A binder for this site on flagellar operon protein TIGR03826 from Dethiosulfovibrio faces a mixed chemical problem. Aliphatic side chains lie beside positively charged arginine and lysine, while nearby backbone groups offer hydrogen bonds that require close alignment.

Target sequence: MSGGSGIKACALCGRAFFGTSEDMACGDCEGRYRRLRDQVREYLWHQPGQVASIDQISADLGVPMKIMRELMKDPRFKGKEID

Starting nanobody: EVKLVESGGGLVQPGGSLRLSCAASGSISSINTVGWYRQTPGKQRDLVADIIGRIVLEYGDSVKGRFTISRDNTKNTVYLQMNSLKPEDTAVYYCYGQTDSGVKYWGQGTQVTVSS

In silico complex, binder last:
């Protein structure tokens, strides 16, 4: 069932929506979420060893820790080490 | 409660520039997204730009390349730099903030008028 659909909380606004395990954001936030994910990935690309802790990312980019924890759950974000 | 206070609106000639500011205070730790909408008479509010931390999420299509949203981490203040202003940019500009639970807060609005 890890790939199935269900009720989820939006990573950005917290609203309940129906989605798959890969869907992190509701329809209203999808574009904004994707842009956030891509910019954090770009930040990591420029770090030594392409690694940073979520605390460091939050401090440098100003992204709230709650959103950073949601980003860590996103399978599409998994391309580089964080922590 | 979150309080949002806009400033910087005014009258400017076409081609001119303005810088809007939005100061946030109160229970701001739950605010994820901060940004700007604008509204002309008889129309709904349109997204101008929004930001999380220092990450720009979106610009409205009609303002891309002319407007820049930015944030001062030390002052809980978000800015909208508006360059190359056109009469079409005339509107009331509202600062907004959205929490991690989807609650939205709005400022009182500041009038921007672009006219020769």
């Amino acid at each position: 069932m890890s790939g199935g659909s269900g009720i989820k909380a939006c990573a950005l606004c917290g609203r309940a929506f129906f989605g798959t395990s890969e869907d992190m954001a509701c329809g209203d936030c999808e574009g904004r979420y994707r842009r956030l994910r891509d910019q954090v990935r770009e930040y990591l690309w420029h770090q030594p060893g392409q690694v940073a802790s979520i605390d460091q990312i939050s401090a440098d980019l100003g992204v709230p820790m709650k959103i950073m924890r949601e980003l860590m759950k996103d399978p599409r974000f998994k391309g580089k080490e964080i922590d | 409660e979150v309080k949002l206070v806009e400033s910087g609106g005014g009258l400017v000639q076409p081609g001119g520039s303005l810088r809007l500011s939005c100061a946030a205070s109160g229970s701001i730790s739950s605010i994820n997204t901060v940004g700007w909408y604008r509204q002309t008479p008889g129309k709904q509010r349109d997204l101008v730009a929004d930001i999380i931390g220092r990450i720009v999420l979106e610009y409205g299509d009609s303002v891309k390349g002319r407007f820049t949203i930015s944030r001062d981490n030390t002052k809980n203040t978000v800015y909208l730099q508006m360059n190359s202003l056109k009469p079409e940019d005339t509107a009331v500009y509202y600062c907004y903030g959205q929490t991690d639970s989807g609650v939205k807060y709005w400022g009182q609005g500041t009038q921007v008028t672009v006219s020769s």

All structures here are modelled, and computation rather than measurement decides whether a mutation strengthens binding, weakens it or leaves it alone. Each trial mutates the baseline, the best nanobody design so far.

Trial 1 is I52M/I55K/D100Y. In CDR2, Ile52 rests against target Val63 and Ile67, and Ile55 against target Leu36, Gln39, Leu61 and Val63. In CDR3, Asp100 forms a salt bridge with target Lys66 and a backbone hydrogen bond with target Gly14. The variant ranks lower and cannot be placed reliably. Putting a charge among aliphatic residues and removing a salt bridge are both plausible costs.

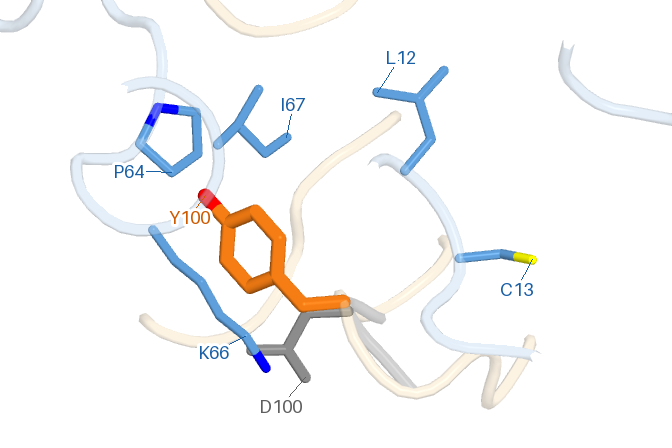
D100Y is overlaid on the earlier pose near target Lys66 and Ile67, with the old side chain gray, the new one orange and target residues blue. In every panel, a dashed line is a polar contact in that particular model; only those that persist from model to model count as bonds in the text.

Trial 2, G53L, adds a side chain where CDR2 grazes target Leu61 and Gly62. Predicted binding is weaker. The new contacts are uncertain, but the loop may need glycine's small size or backbone freedom.

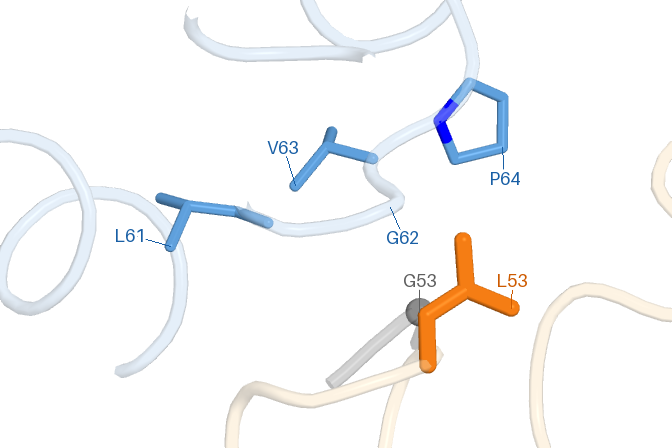
G53L is shown beside target Leu61, Gly62 and Val63.

Trial 3 combines I52F/R54Q/E58D. Besides the aliphatic contacts of Ile52, it involves Arg54, which lies against target Leu61 and pairs with its backbone, and Glu58, which brushes target Arg32 and Arg35. The combination underperforms in silico, leaving no dependable pose. Phenylalanine may fit position 52 poorly, although its effect is not isolated.

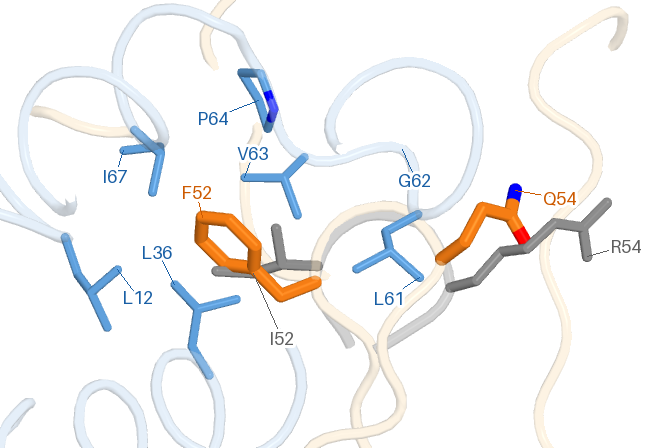
I52F/R54Q appears with target Leu61, Val63 and Ile67.

Trial 4 is V56Q/L57W/S101D. The backbones of these binder residues hydrogen-bond to target Gln39, Arg35 and Cys13, respectively, and Leu57 also lies against target Arg32 and Leu36. This design is inferior by the score. Its placement is unresolved, though tryptophan could be too bulky for the helical surface that leucine covers.

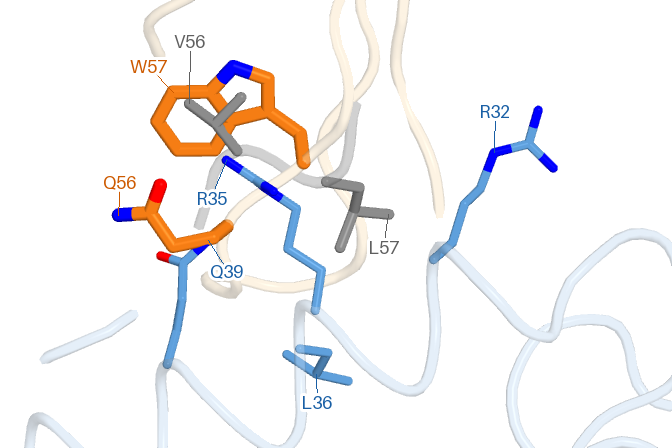
V56Q/L57W is overlaid on the earlier pose beside target Arg32, Arg35, Leu36 and Gln39.

In trial 5, Q98R replaces a CDR3 glutamine in marginal contact with target Cys13. It ranks below the baseline. No trustworthy geometry emerges, but a positive charge near target Arg32 may be unfavorable.

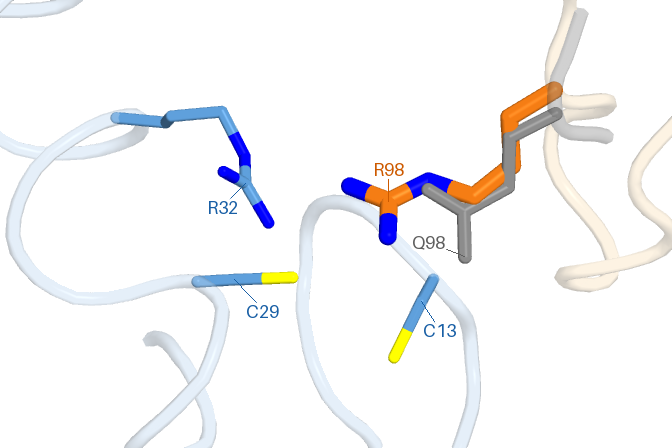
Q98R is drawn with target Cys13, Cys29 and Arg32.

Trial 6, S101P/G102S, changes two CDR3 residues that both hydrogen-bond to target Cys13 backbone to backbone. The ranking is about the same, and the baseline is retained. Proline removes a backbone NH, and without a reliable pose the apparent tolerance remains unexplained.

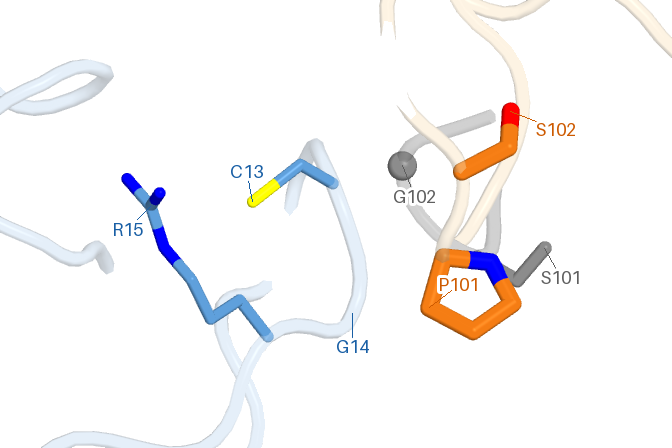
S101P/G102S is shown with target Cys13, Gly14 and Arg15.

Trial 7 is R54W/T99G. Binder Arg54 contacts target Leu61, while Thr99 only skims target Leu12 and Cys13. Weaker binding is predicted, with no clear arrangement of the complex. Either the large indole or added flexibility in CDR3 could be responsible.

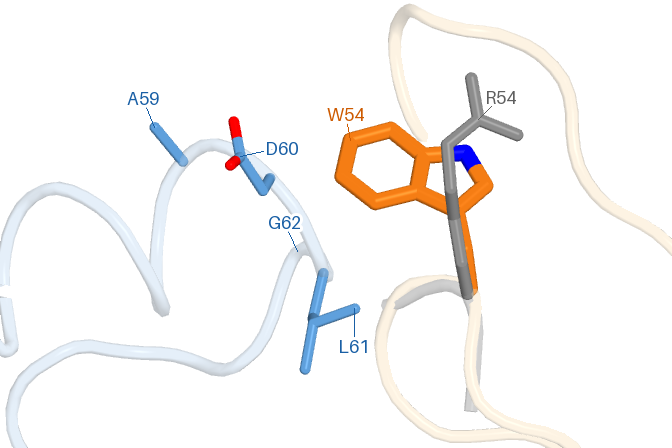
R54W appears beside target Asp60, Leu61 and Gly62.

Trial 8, E58K/S101G, alters the glutamate at the edge of target Arg32 and Arg35 and the serine bonded to target Cys13. The pair underperforms in silico. Contacts cannot be assigned, but lysine may repel the arginines, and glycine may loosen CDR3.

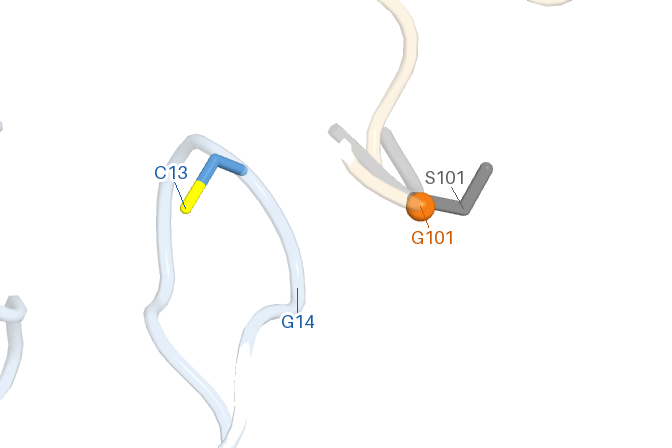
S101G is overlaid on the earlier pose near target Cys13 and Gly14.

Trial 9 introduces I52N/G53A/G102D. Ile52 contacts target Val63 and Ile67, Gly53 skirts target Leu61 and Gly62, and Gly102 bonds to target Cys13. The result ranks lower, and its pose is uncertain. Placing a polar amide against aliphatic side chains is one possible cause.

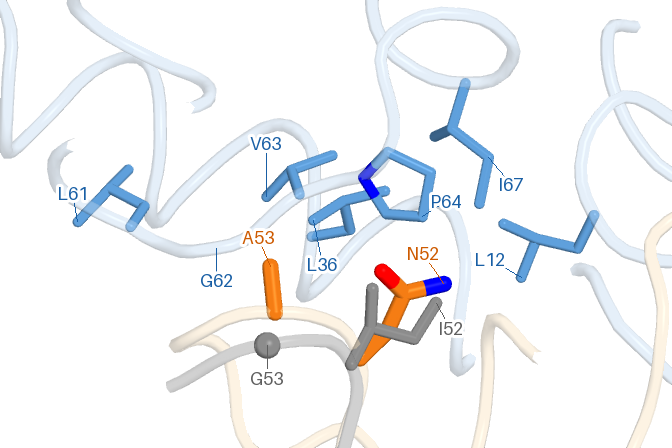
I52N/G53A is overlaid on the earlier pose near target Gly62, Val63 and Ile67.

Trial 10 is N32F/I52A/I55V. Binder Asn32, in CDR1, hydrogen-bonds to the backbone of target Leu12 and touches target Ile67, and both isoleucines meet target Val63. By the score, the variant is inferior. It has no well-defined placement, but losing the amide and shortening two hydrophobic side chains could each contribute.

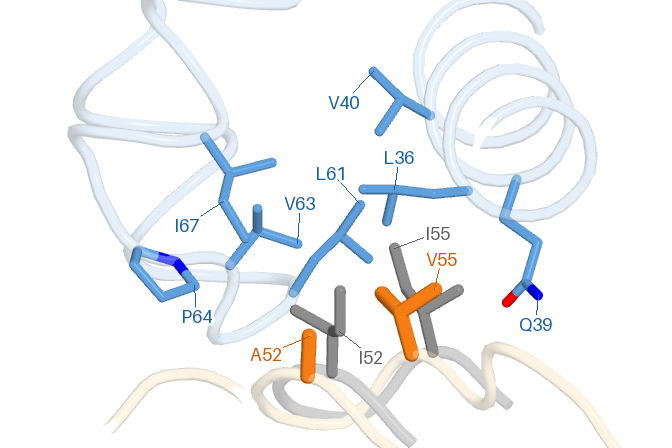
I52A/I55V is shown among target Leu36, Val63 and Ile67.

Trial 11, L57A/G102A, trims the leucine lying on target Arg32 and Leu36 and adds a methyl group to the glycine bonded to target Cys13. Predicted binding weakens. The geometry is unsettled, so reduced coverage of the helix is only a tentative explanation.

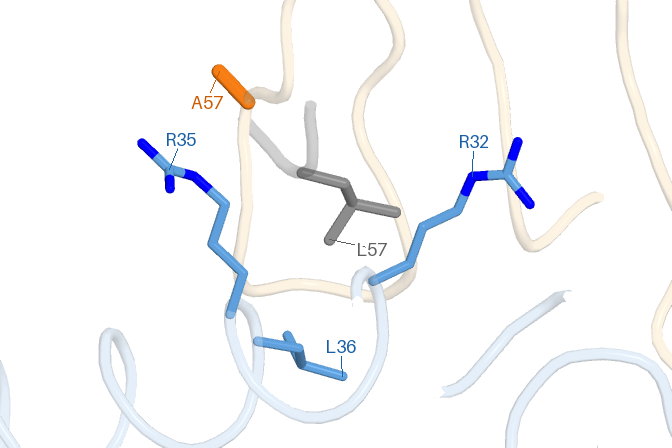
L57A is overlaid on the earlier pose beside target Arg32, Arg35 and Leu36.

Trial 12, I55L, moves the branch point of the side chain facing target Leu36, Gln39, Leu61 and Val63. It outperforms the starting design in silico and becomes the baseline. Leucine touches the same residues, so the contacts do not explain the gain, though its shape may fit them more comfortably.

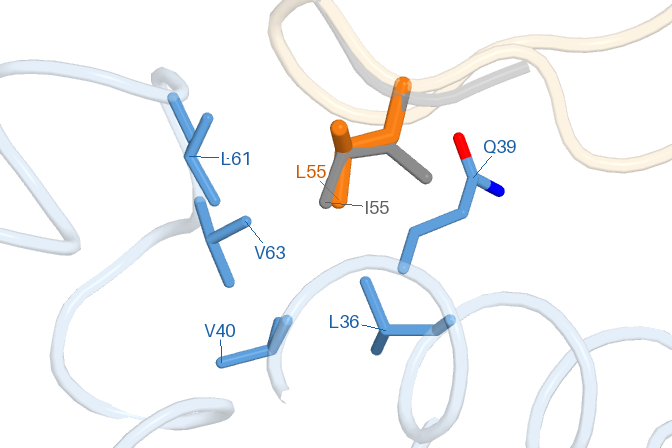
I55L is drawn among target Leu36, Gln39, Leu61 and Val63.

Trial 13 is G53F/L57F/G102V. Gly53 lightly touches target Leu61, Gly62 and Val63, Leu57 covers target Arg32 and Leu36, and Gly102 pairs with target Cys13. The design ranks far lower and yields no credible pose. All three residues grow, making crowding a reasonable inference.

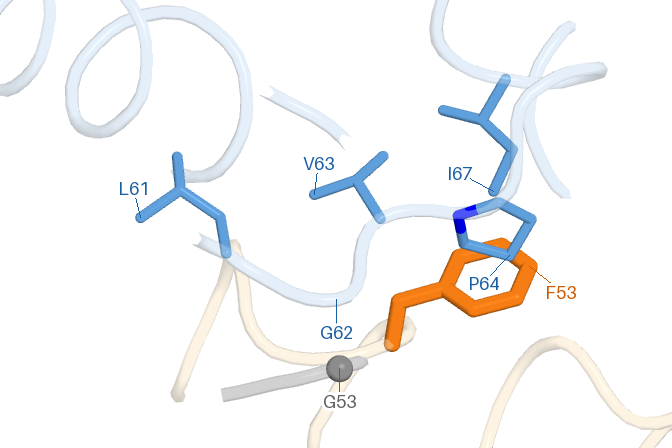
G53F is overlaid on the earlier pose near target Leu61, Gly62 and Val63.

Trial 14 combines T33V/T99S/S101T. Thr33 in CDR1 has no steady target contact, Thr99 grazes target Leu12 and Cys13, and Ser101 bonds to that cysteine's backbone. Predicted binding is stronger, and all three mutations carry forward. Val33 now lies against target Arg32, while Ser99 and Thr101 keep their predecessors' contacts. Elsewhere, binder Leu55 loses target Leu36, and binder Glu58 loses a salt bridge that it made with target Arg32 in the preceding baseline. Valine may suit the hydrocarbon stem of arginine, but no single mutation can be credited.

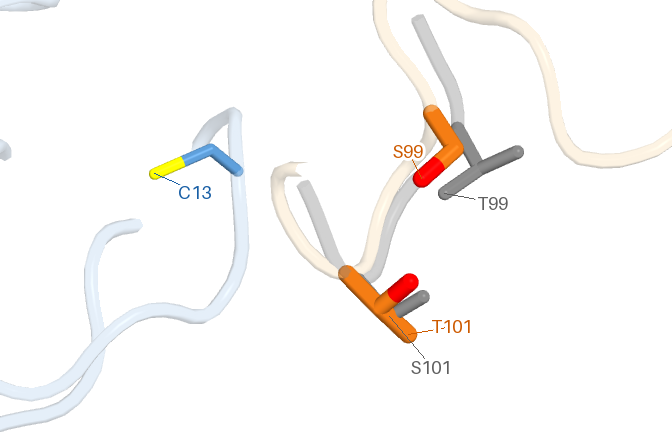
T99S/S101T is shown beside target Cys13.

Trial 15, L55I/T101S, restores two starting residues where Leu55 meets target Gln39, Leu61 and Val63 and Thr101 bonds to target Cys13. The reversion is inferior by the score and is not kept. Both positions retain their partners, but binder Val33 leaves target Arg32, Ile52 loses a contact with target Leu12, and Val56 loses its backbone bond to target Gln39. Leu55, Thr101 or both may therefore help seat the wider interface.

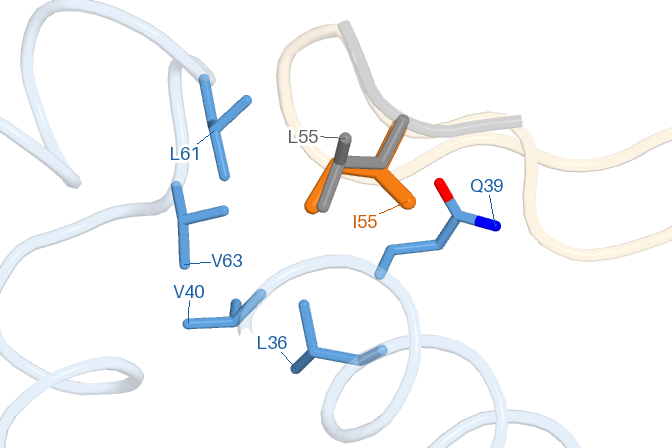
L55I appears among target Gln39, Leu61 and Val63.

Trial 16 is I52H/D100N. Ile52 now rests on target Leu12 and Ile67, and Asp100 retains its salt bridge with target Lys66 and backbone bond to target Gly14. Predicted binding is far weaker. The variant cannot be positioned with confidence, but it plausibly sacrifices both hydrophobic fit and charge pairing.

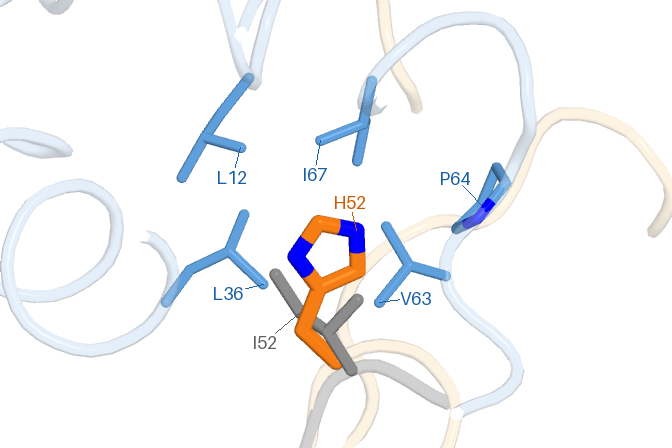
I52H is overlaid on the earlier pose near target Leu12, Val63 and Ile67.

Trial 17, R54N/Q98L, replaces the arginine paired with target Leu61 and the glutamine at the fringe of target Cys13, Cys29 and Arg32. It ranks higher, and both mutations are kept. Asn54 shifts its contact and backbone bond to target Gly62, and Leu98 settles against target Cys13. Binder Ser29 gains a backbone hydrogen bond to target Lys66 and Glu58 gains contact with target Arg35, while Leu55 loses target Leu61. The benefit may come from a nonpolar partner for cysteine, the shifted backbone pairing, or both.

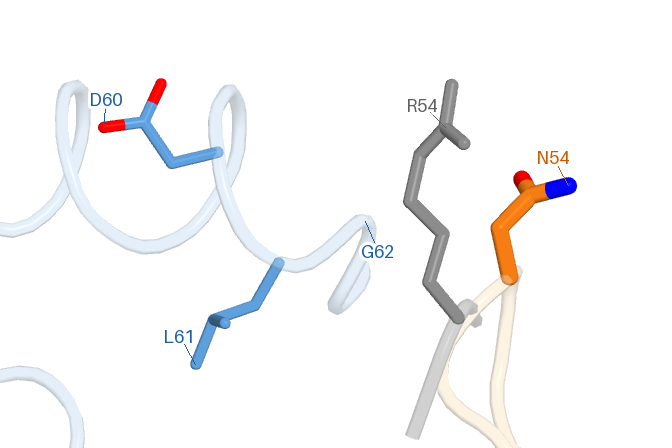
R54N is shown beside target Asp60, Leu61 and Gly62.

The best design is that of trial 17, carrying T33V/R54N/I55L/Q98L/T99S/S101T. It ranks far higher than the start, and its interface is predicted with moderate confidence.

Final nanobody: EVKLVESGGGLVQPGGSLRLSCAASGSISSINVVGWYRQTPGKQRDLVADIIGNLVLEYGDSVKGRFTISRDNTKNTVYLQMNSLKPEDTAVYYCYGLSDTGVKYWGQGTQVTVSS

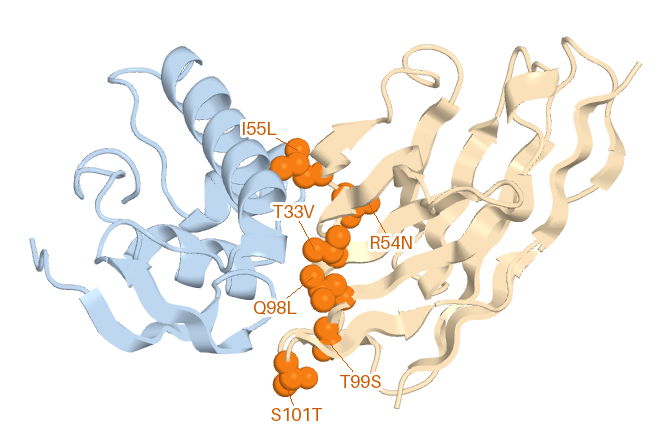
The final complex shows the target in pale blue and the binder in pale orange, with side chains that differ from the start as orange spheres.

The predictions favor medium-sized aliphatic side chains across this interface: Ile52 against target Leu12, Pro64 and Ile67, Leu55 against target Gln39 and Val63, and Leu57 against target Arg32 and Leu36. Val33 on target Arg32 and Leu98 on target Cys13 fit this pattern, although neither is tested alone. Acidic residues complement the positive charges, with Glu58 pairing with target Arg35 and Asp100 with target Lys66, while the amide-bearing Asn32 hydrogen-bonds to target Leu12 and Lys66. Backbone hydrogen bonds link Ser29 to target Lys66, Asn54 to target Gly62, Val56 to target Gln39, and Thr101 and Gly102 to target Cys13.

Single mutations argue against leucine in place of binder Gly53 and against arginine at position 98. Less directly, because the evidence comes from combinations, the predictions disfavor replacing Ile52, placing aromatic bulk in CDR2, shortening the side chains at 55 or 57, introducing lysine at 55 or 58, and removing the charge of Asp100.